Minibinder designs against an actinomycete Nudix hydrolase domain-containing protein

The starting design was a helical minibinder that rested on the target, a Nudix hydrolase domain-containing protein from Actinomycetes, mainly through its second, third and sixth helices. All structures and effects described here came from a prediction model and may not reflect real binding.

Target sequence: MPRDAAKVACYVVHEGHLLVFTHDEMPMTVTGVQIPAGSVEPGESPEDAAVRELFEETGRHGQVVRCLGIQRYDLRPTRDEVAVRHYFQMRMTAADVAERWTAGESNPSHSGAGTSWTCWWIPLTDAHVLAAGFGALLGSMLAGNTAR

Starting binder: MKEEFKEELLNILLKALEEGNEALYFIAKNYMVVEFGLDAQEFDSAYYSSGEERKKKIESILSKLSASQLKETIEHVNSITPEELKFMAKILAQ

This is the structural model for those sequences.
Amino acid sequence: MPRDAAKVACYVVHEGHLLVFTHDEMPMTVTGVQIPAGSVEPGESPEDAAVRELFEETGRHGQVVRCLGIQRYDLRPTRDEVAVRHYFQMRMTAADVAERWTAGESNPSHSGAGTSWTCWWIPLTDAHVLAAGFGALLGSMLAGNTAR
Amino acid sequence: MKEEFKEELLNILLKALEEGNEALYFIAKNYMVVEFGLDAQEFDSAYYSSGEERKKKIESILSKLSASQLKETIEHVNSITPEELKFMAKILAQ
Repeated sequence: MPRDAAKVACYVVHEGHLLVFTHDEMPMTVTGVQIPAGSVEPGESPEDAAVRELFEETGRHGQVVRCLGIQRYDLRPTRDEVAVRHYFQMRMTAADVAERWTAGESNPSHSGAGTSWTCWWIPLTDAHVLAAGFGALLGSMLAGNTAR
Repeated sequence: MKEEFKEELLNILLKALEEGNEALYFIAKNYMVVEFGLDAQEFDSAYYSSGEERKKKIESILSKLSASQLKETIEHVNSITPEELKFMAKILAQ
């Protein structure tokens, strides 16, 4: 059986907006819109991974507000693993929903060629455009109670 | 015409998922969500289901589209490049 791979996904929310990013190389009609996400490292809690991934992918600091749940899915044949993804509602330090900024592996301190992406805020009413299965727990977050 | 396009696209999407070509499924989703305003969470719910339940969920989603929208999506899916598939596969692996 494939190995479980612990992962995180970050719903960073401020003033009714969700922090997202798009790749500068590909249109949204192909990629959709992404949120900070990635693998939990050995010896790292999922909460610490969420904070780290937010910083690594956006250059911004934040905190976990709460865990929204876990979603399991099979990554085969792309990877021989089953993802166990923890979804967190988060807040970002000094958030400004009007801000748009560039992040990515183009930072000078990193070796190798990088890719570039643009971070910005979408209204939660537009969050239906999230890539892949990353929208899996948006409904739970938006409800706080049940939303119908 | 609508029913023919709907059945064609349904079969394309189901075959993609059965064969592990999830990148194709999600590019098709992204197109329909971005261009026609469909609900991404319905596609995600279908993705996490299986068998007849998955088929019914996808069919229900596609029933919301007109014949021309279904045709446009089939054309988009048929034009997906290997580079686009590879890029989407990287996103899925995160």

Binder helix 2 lay across target residues M28 to G32 and V129 to A132. Helix 3 met the target strand carrying Q71 and Y73, while helix 6 covered the target's H23, M26 and T31 and led into a tail that reached its K7 and R85.

The first design, E35F, was expected to bind less avidly than the starting binder. Both side chains packed against target T29 from helix 2, so the ring found no new partner and may have been less suited than glutamate to that small polar neighbor.

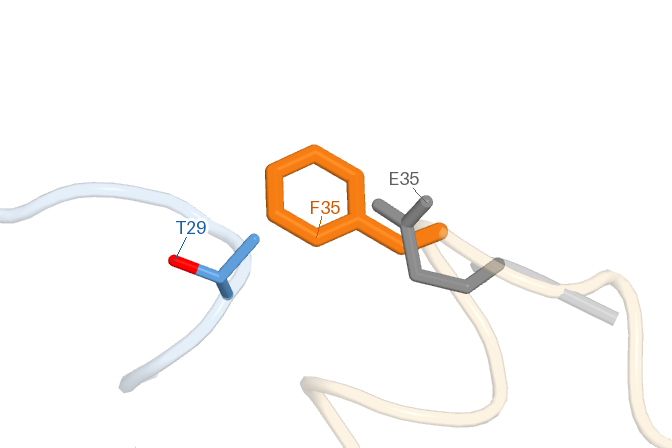
E35F beside target T29, with the old side chain gray, the new one orange and target residues blue. Dashes in these pictures mark polar contacts in a single prediction; the description keeps to bonds found in a majority of the models.

With H76L and F87T together, affinity was estimated to be lower than that of the running best, still the starting binder. In helix 6, F87 had covered target H23, M26 and T31, whereas threonine reached only M26. Leucine in helix 5 lost H76's faint contact with target T29. Shrinking the ring was a plausible cause, though neither replacement was tested alone.

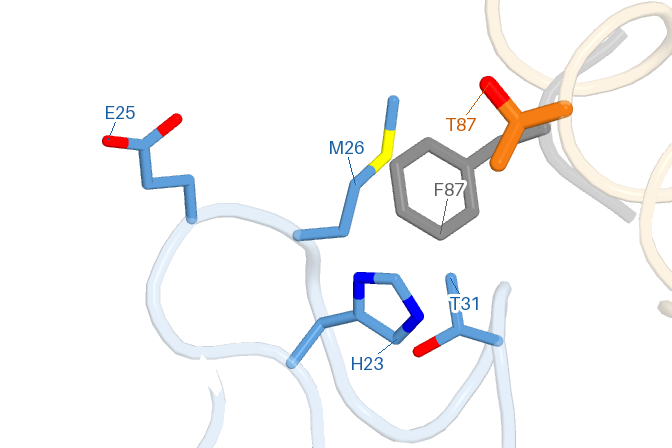
F87T with target H23, E25, M26 and T31.

Predicted binding strength for I91L seemed about level with the running best. Leucine in helix 6 kept the packing on target T31 but lost Q34, while binder H76 settled against target T29. The isomer appeared to be tolerated but was not retained.

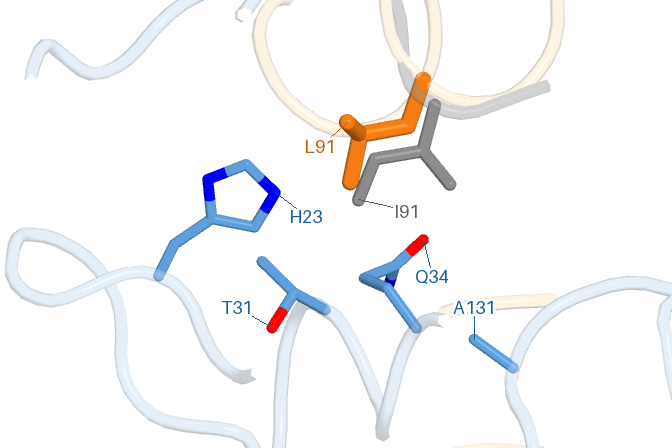
I91L with target H23, T31, Q34 and A131.

Judged against the running best, N30L with V33A in helix 2 diminished modelled binding. N30 had hydrogen-bonded to the backbone of target V30 and T31, which leucine's side chain cannot do, although it packed against T31, G32 and V129. Alanine traded V33's contact with target V129 for packing and a backbone hydrogen bond at H128. The new contacts may not have repaid the loss of asparagine's bonds.

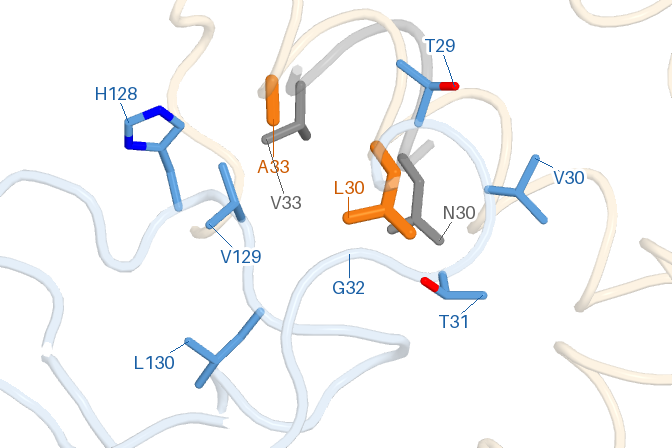
N30L and V33A with target T29 to G32 and H128 to L130.

The binder with I27M was predicted to bind less avidly than the running best. Isoleucine in helix 2 had packed against target V30, which methionine only grazed. Binder N30 also shifted, losing its hold on target V30 and bonding to nearby backbone instead. The branched side chain may have helped seat this helix.

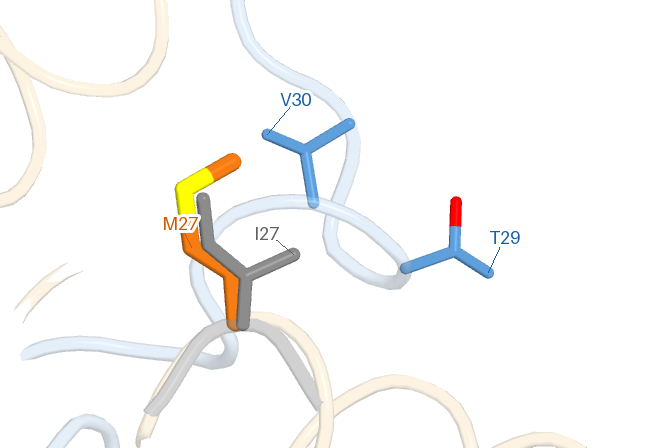
I27M with target T29 and V30.

The K29Y and M88L variant's affinity was estimated to fall below that of the running best. K29 in helix 2 had hydrogen-bonded to the backbone of target L130 and A132, and tyrosine kept only the A132 bond. Position 88 in helix 6 stayed marginal, while binder N30 and E83 lost packing on target V30 and M26, respectively. The cost could not be assigned to either replacement.

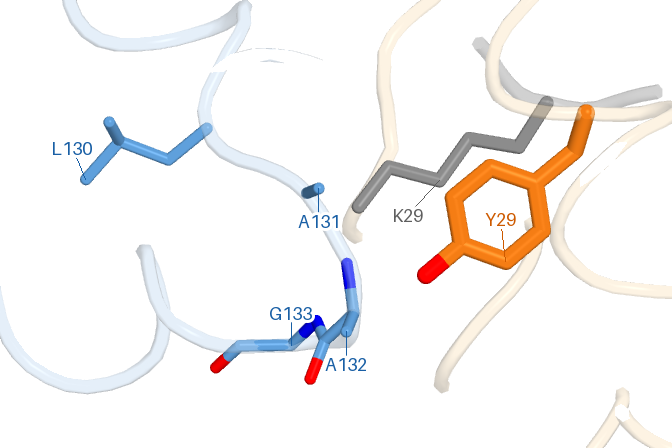
K29Y with target L130 to G133.

Computed binding strength for E83K seemed much the same as for the running best. Either side chain packed against target M26 from helix 6, suggesting that charge mattered little here. The replacement was left behind.

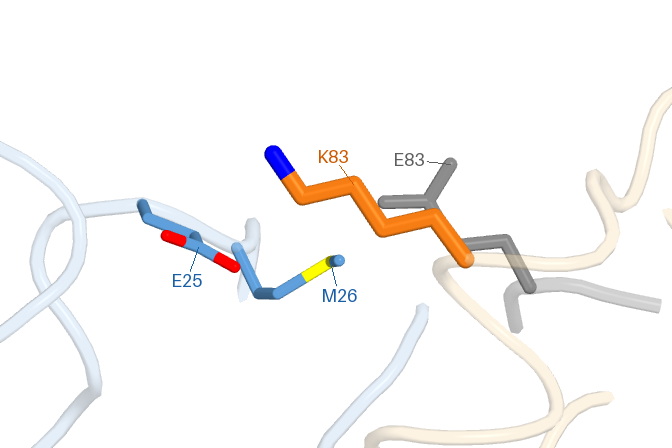
E83K with target E25 and M26.

Together, L38F, E83A and A89H made no clear difference to predicted binding and were not kept. Loop position 38 only brushed target H128 before and after, and position 89 in helix 6 had no lasting target contact. Alanine gave up E83's packing on target M26, which thus appeared dispensable.

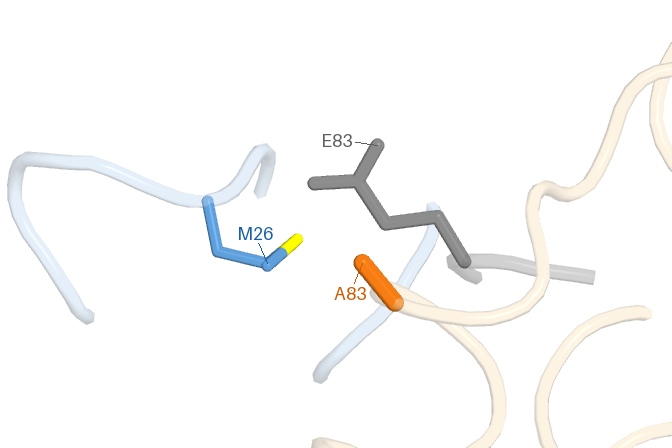
E83A with target M26.

The binder with F26H was expected to bind more avidly than the running best, and took its place. Phenylalanine in helix 2 had packed against target A132, whereas histidine touched A132 and Y73 only lightly. Binder H76 gained packing on target T29. A smaller, polar ring may have suited the site, but the contacts did not clearly explain the gain.

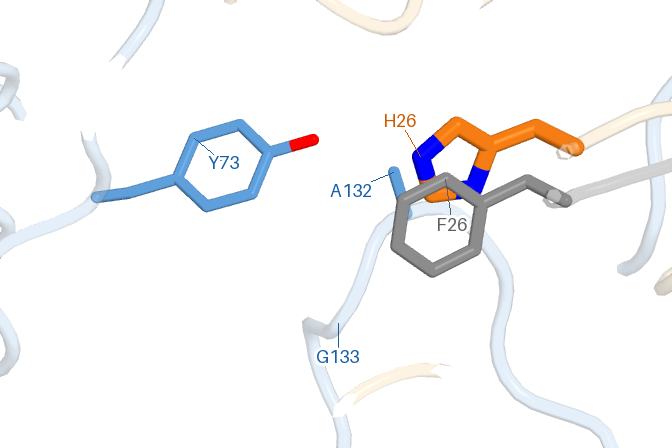
F26H with target Y73, A132 and G133.

The K29Q variant's affinity was estimated to exceed that of the new running best, and it was carried forward. By then K29 merely skimmed target A131 to G133, and glutamine made no stable contact. A backbone hydrogen bond between binder Y31 and target T29 also disappeared, so the contacts left this improvement unexplained.

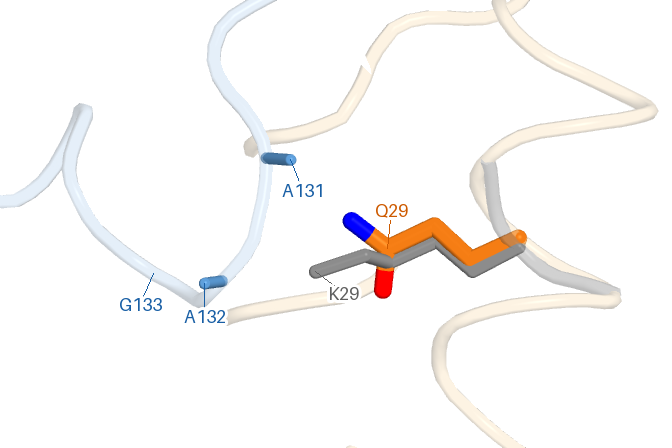
K29Q with target A131, A132 and G133.

With D39N, L92I and Q94R, modelled binding seemed stronger than for the running best, and all three were kept. Terminal Q94 had been held by a backbone hydrogen bond to target R85. Arginine kept this, formed a salt bridge with target E57, and hydrogen-bonded to Q34 and the backbone of I35 and A37, as suits a long, positively charged donor. Position 92 moved from target A132 to Y73 and gained a backbone bond to R85. In the loop, N39 packed against target H128, which aspartate had only brushed. Binder H26 also gained a hydrogen bond to target Y73. The anchored tail was a likely contributor, though this design did not isolate it.

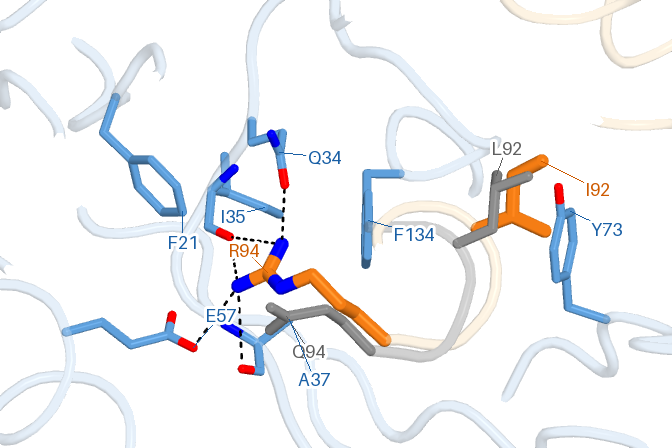
Q94R and L92I with target residues including Q34, I35, A37, E57 and Y73.

Judged against the running best, I27R sharply diminished predicted binding. Arginine still packed against target V30, but binder N30 lost its packing on target V30 and T31 and its bond to the T31 backbone. As with methionine, a long, flexible side chain appeared to unsettle the neighboring asparagine, this time also placing a charge against a hydrophobic partner.

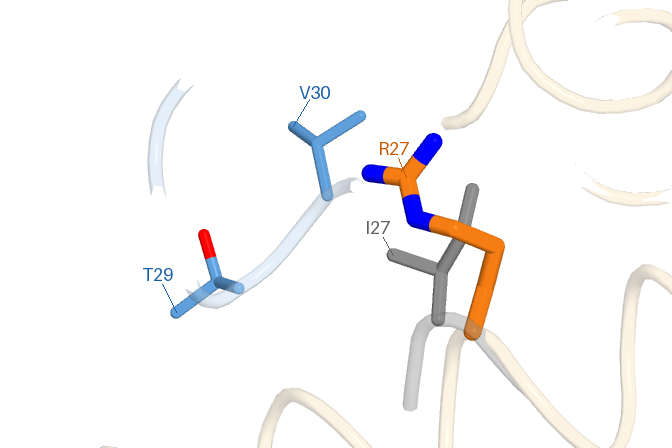
I27R with target T29 and V30.

The binder with I27F, N30K and I91N was expected to bind far less avidly than the running best. Phenylalanine still met target V30. Lysine kept N30's bond to the target T31 backbone but lost V30 and G32, and asparagine at 91 barely reached target T31 and Q34, where isoleucine had packed. Helix 3 gained hydrogen bonds to the target backbone, which apparently did not offset disturbing these positions together.

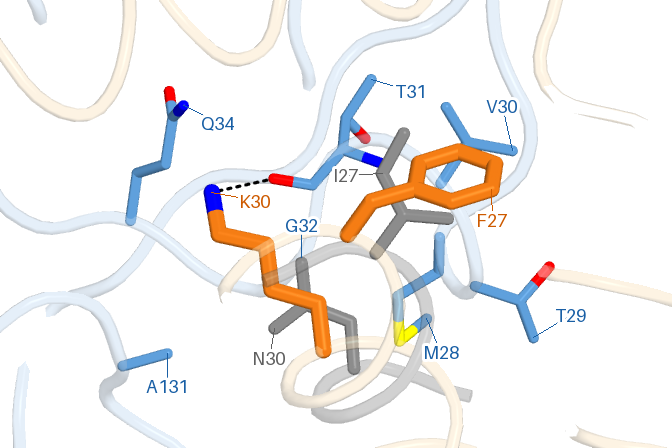
N30K and I27F with target residues including V30, T31, G32 and A131.

The affinity of the reversion N39D was estimated to be close to that of the running best, so N39 stayed. Packing against target H128 faded to a light touch. This suggested that the earlier triple replacement owed its gain mainly to L92I, Q94R or both.

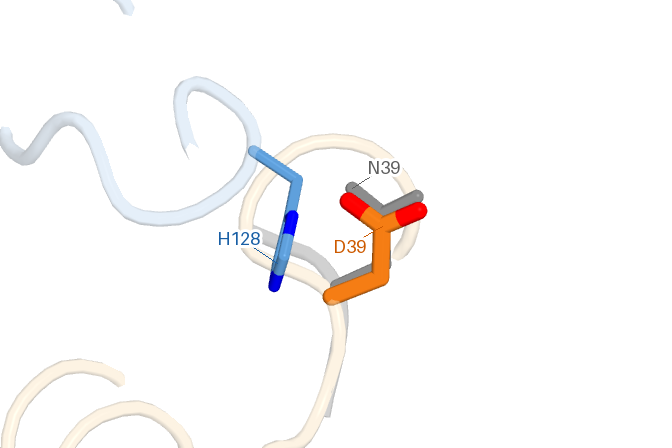
N39D with target H128.

For E22Q with Y48F, predicted binding strength seemed higher than for the running best, and both were kept. E22 in helix 2 had only skirted target R76 to T78. Glutamine, which unlike charged glutamate can donate hydrogen bonds, bonded to the backbone of target D74 and R76 and packed against L75. In helix 3, F48 added target Q71 to the Y73 packing that tyrosine had made. Binder Y47 gained a hydrogen bond to target Y73, while binder R94 lost its bond to target Q34. Either replacement could have supplied the gain.

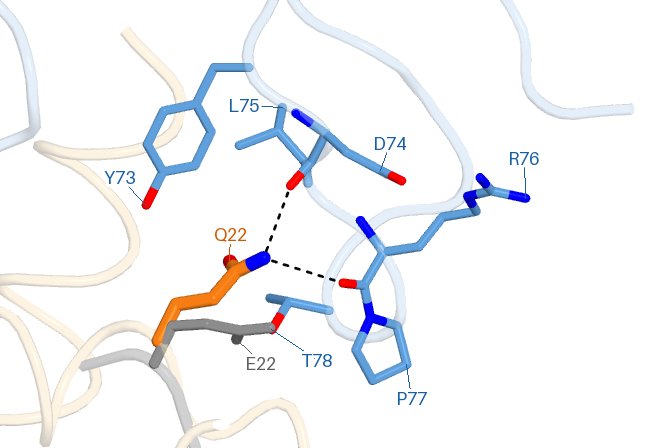
E22Q with target Y73 to T78.

This last design was the best overall, carrying E22Q, F26H, K29Q, D39N, Y48F, L92I and Q94R. It was predicted to bind far better than the starting binder, with a confidently modelled interface.

Final binder: MKEEFKEELLNILLKALEEGNQALYHIAQNYMVVEFGLNAQEFDSAYFSSGEERKKKIESILSKLSASQLKETIEHVNSITPEELKFMAKIIAR

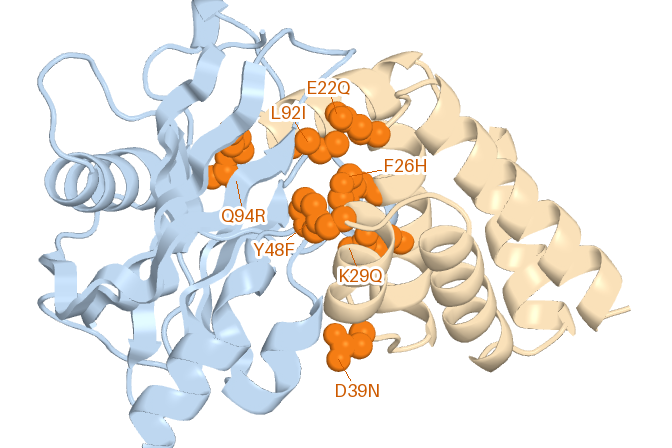
The final complex, with the target pale blue, the binder pale orange and side chains that differ from the start as orange spheres.

Overall, the predictions favored a binder that gripped target V30 and T31 with branched, hydrophobic I27 and hydrogen-bonding N30, backed by an aromatic ring at 87 and isoleucine or leucine at 91. Around target Y73, they favored histidine at 26 and designs combining Y47, F48 and I92 with a neutral donor at 22 for the adjoining target backbone. A terminal arginine reaching target E57 belonged to the favored set, although, like the replacements at 22, 48 and 92, it was never tested alone. Glutamine was preferred to lysine at 29, while 39 and 83 were tolerant. The predictions argued against long, flexible side chains at 27 and phenylalanine at 35 and, less certainly because other replacements came with them, against replacing N30, shrinking F87 or making 91 polar.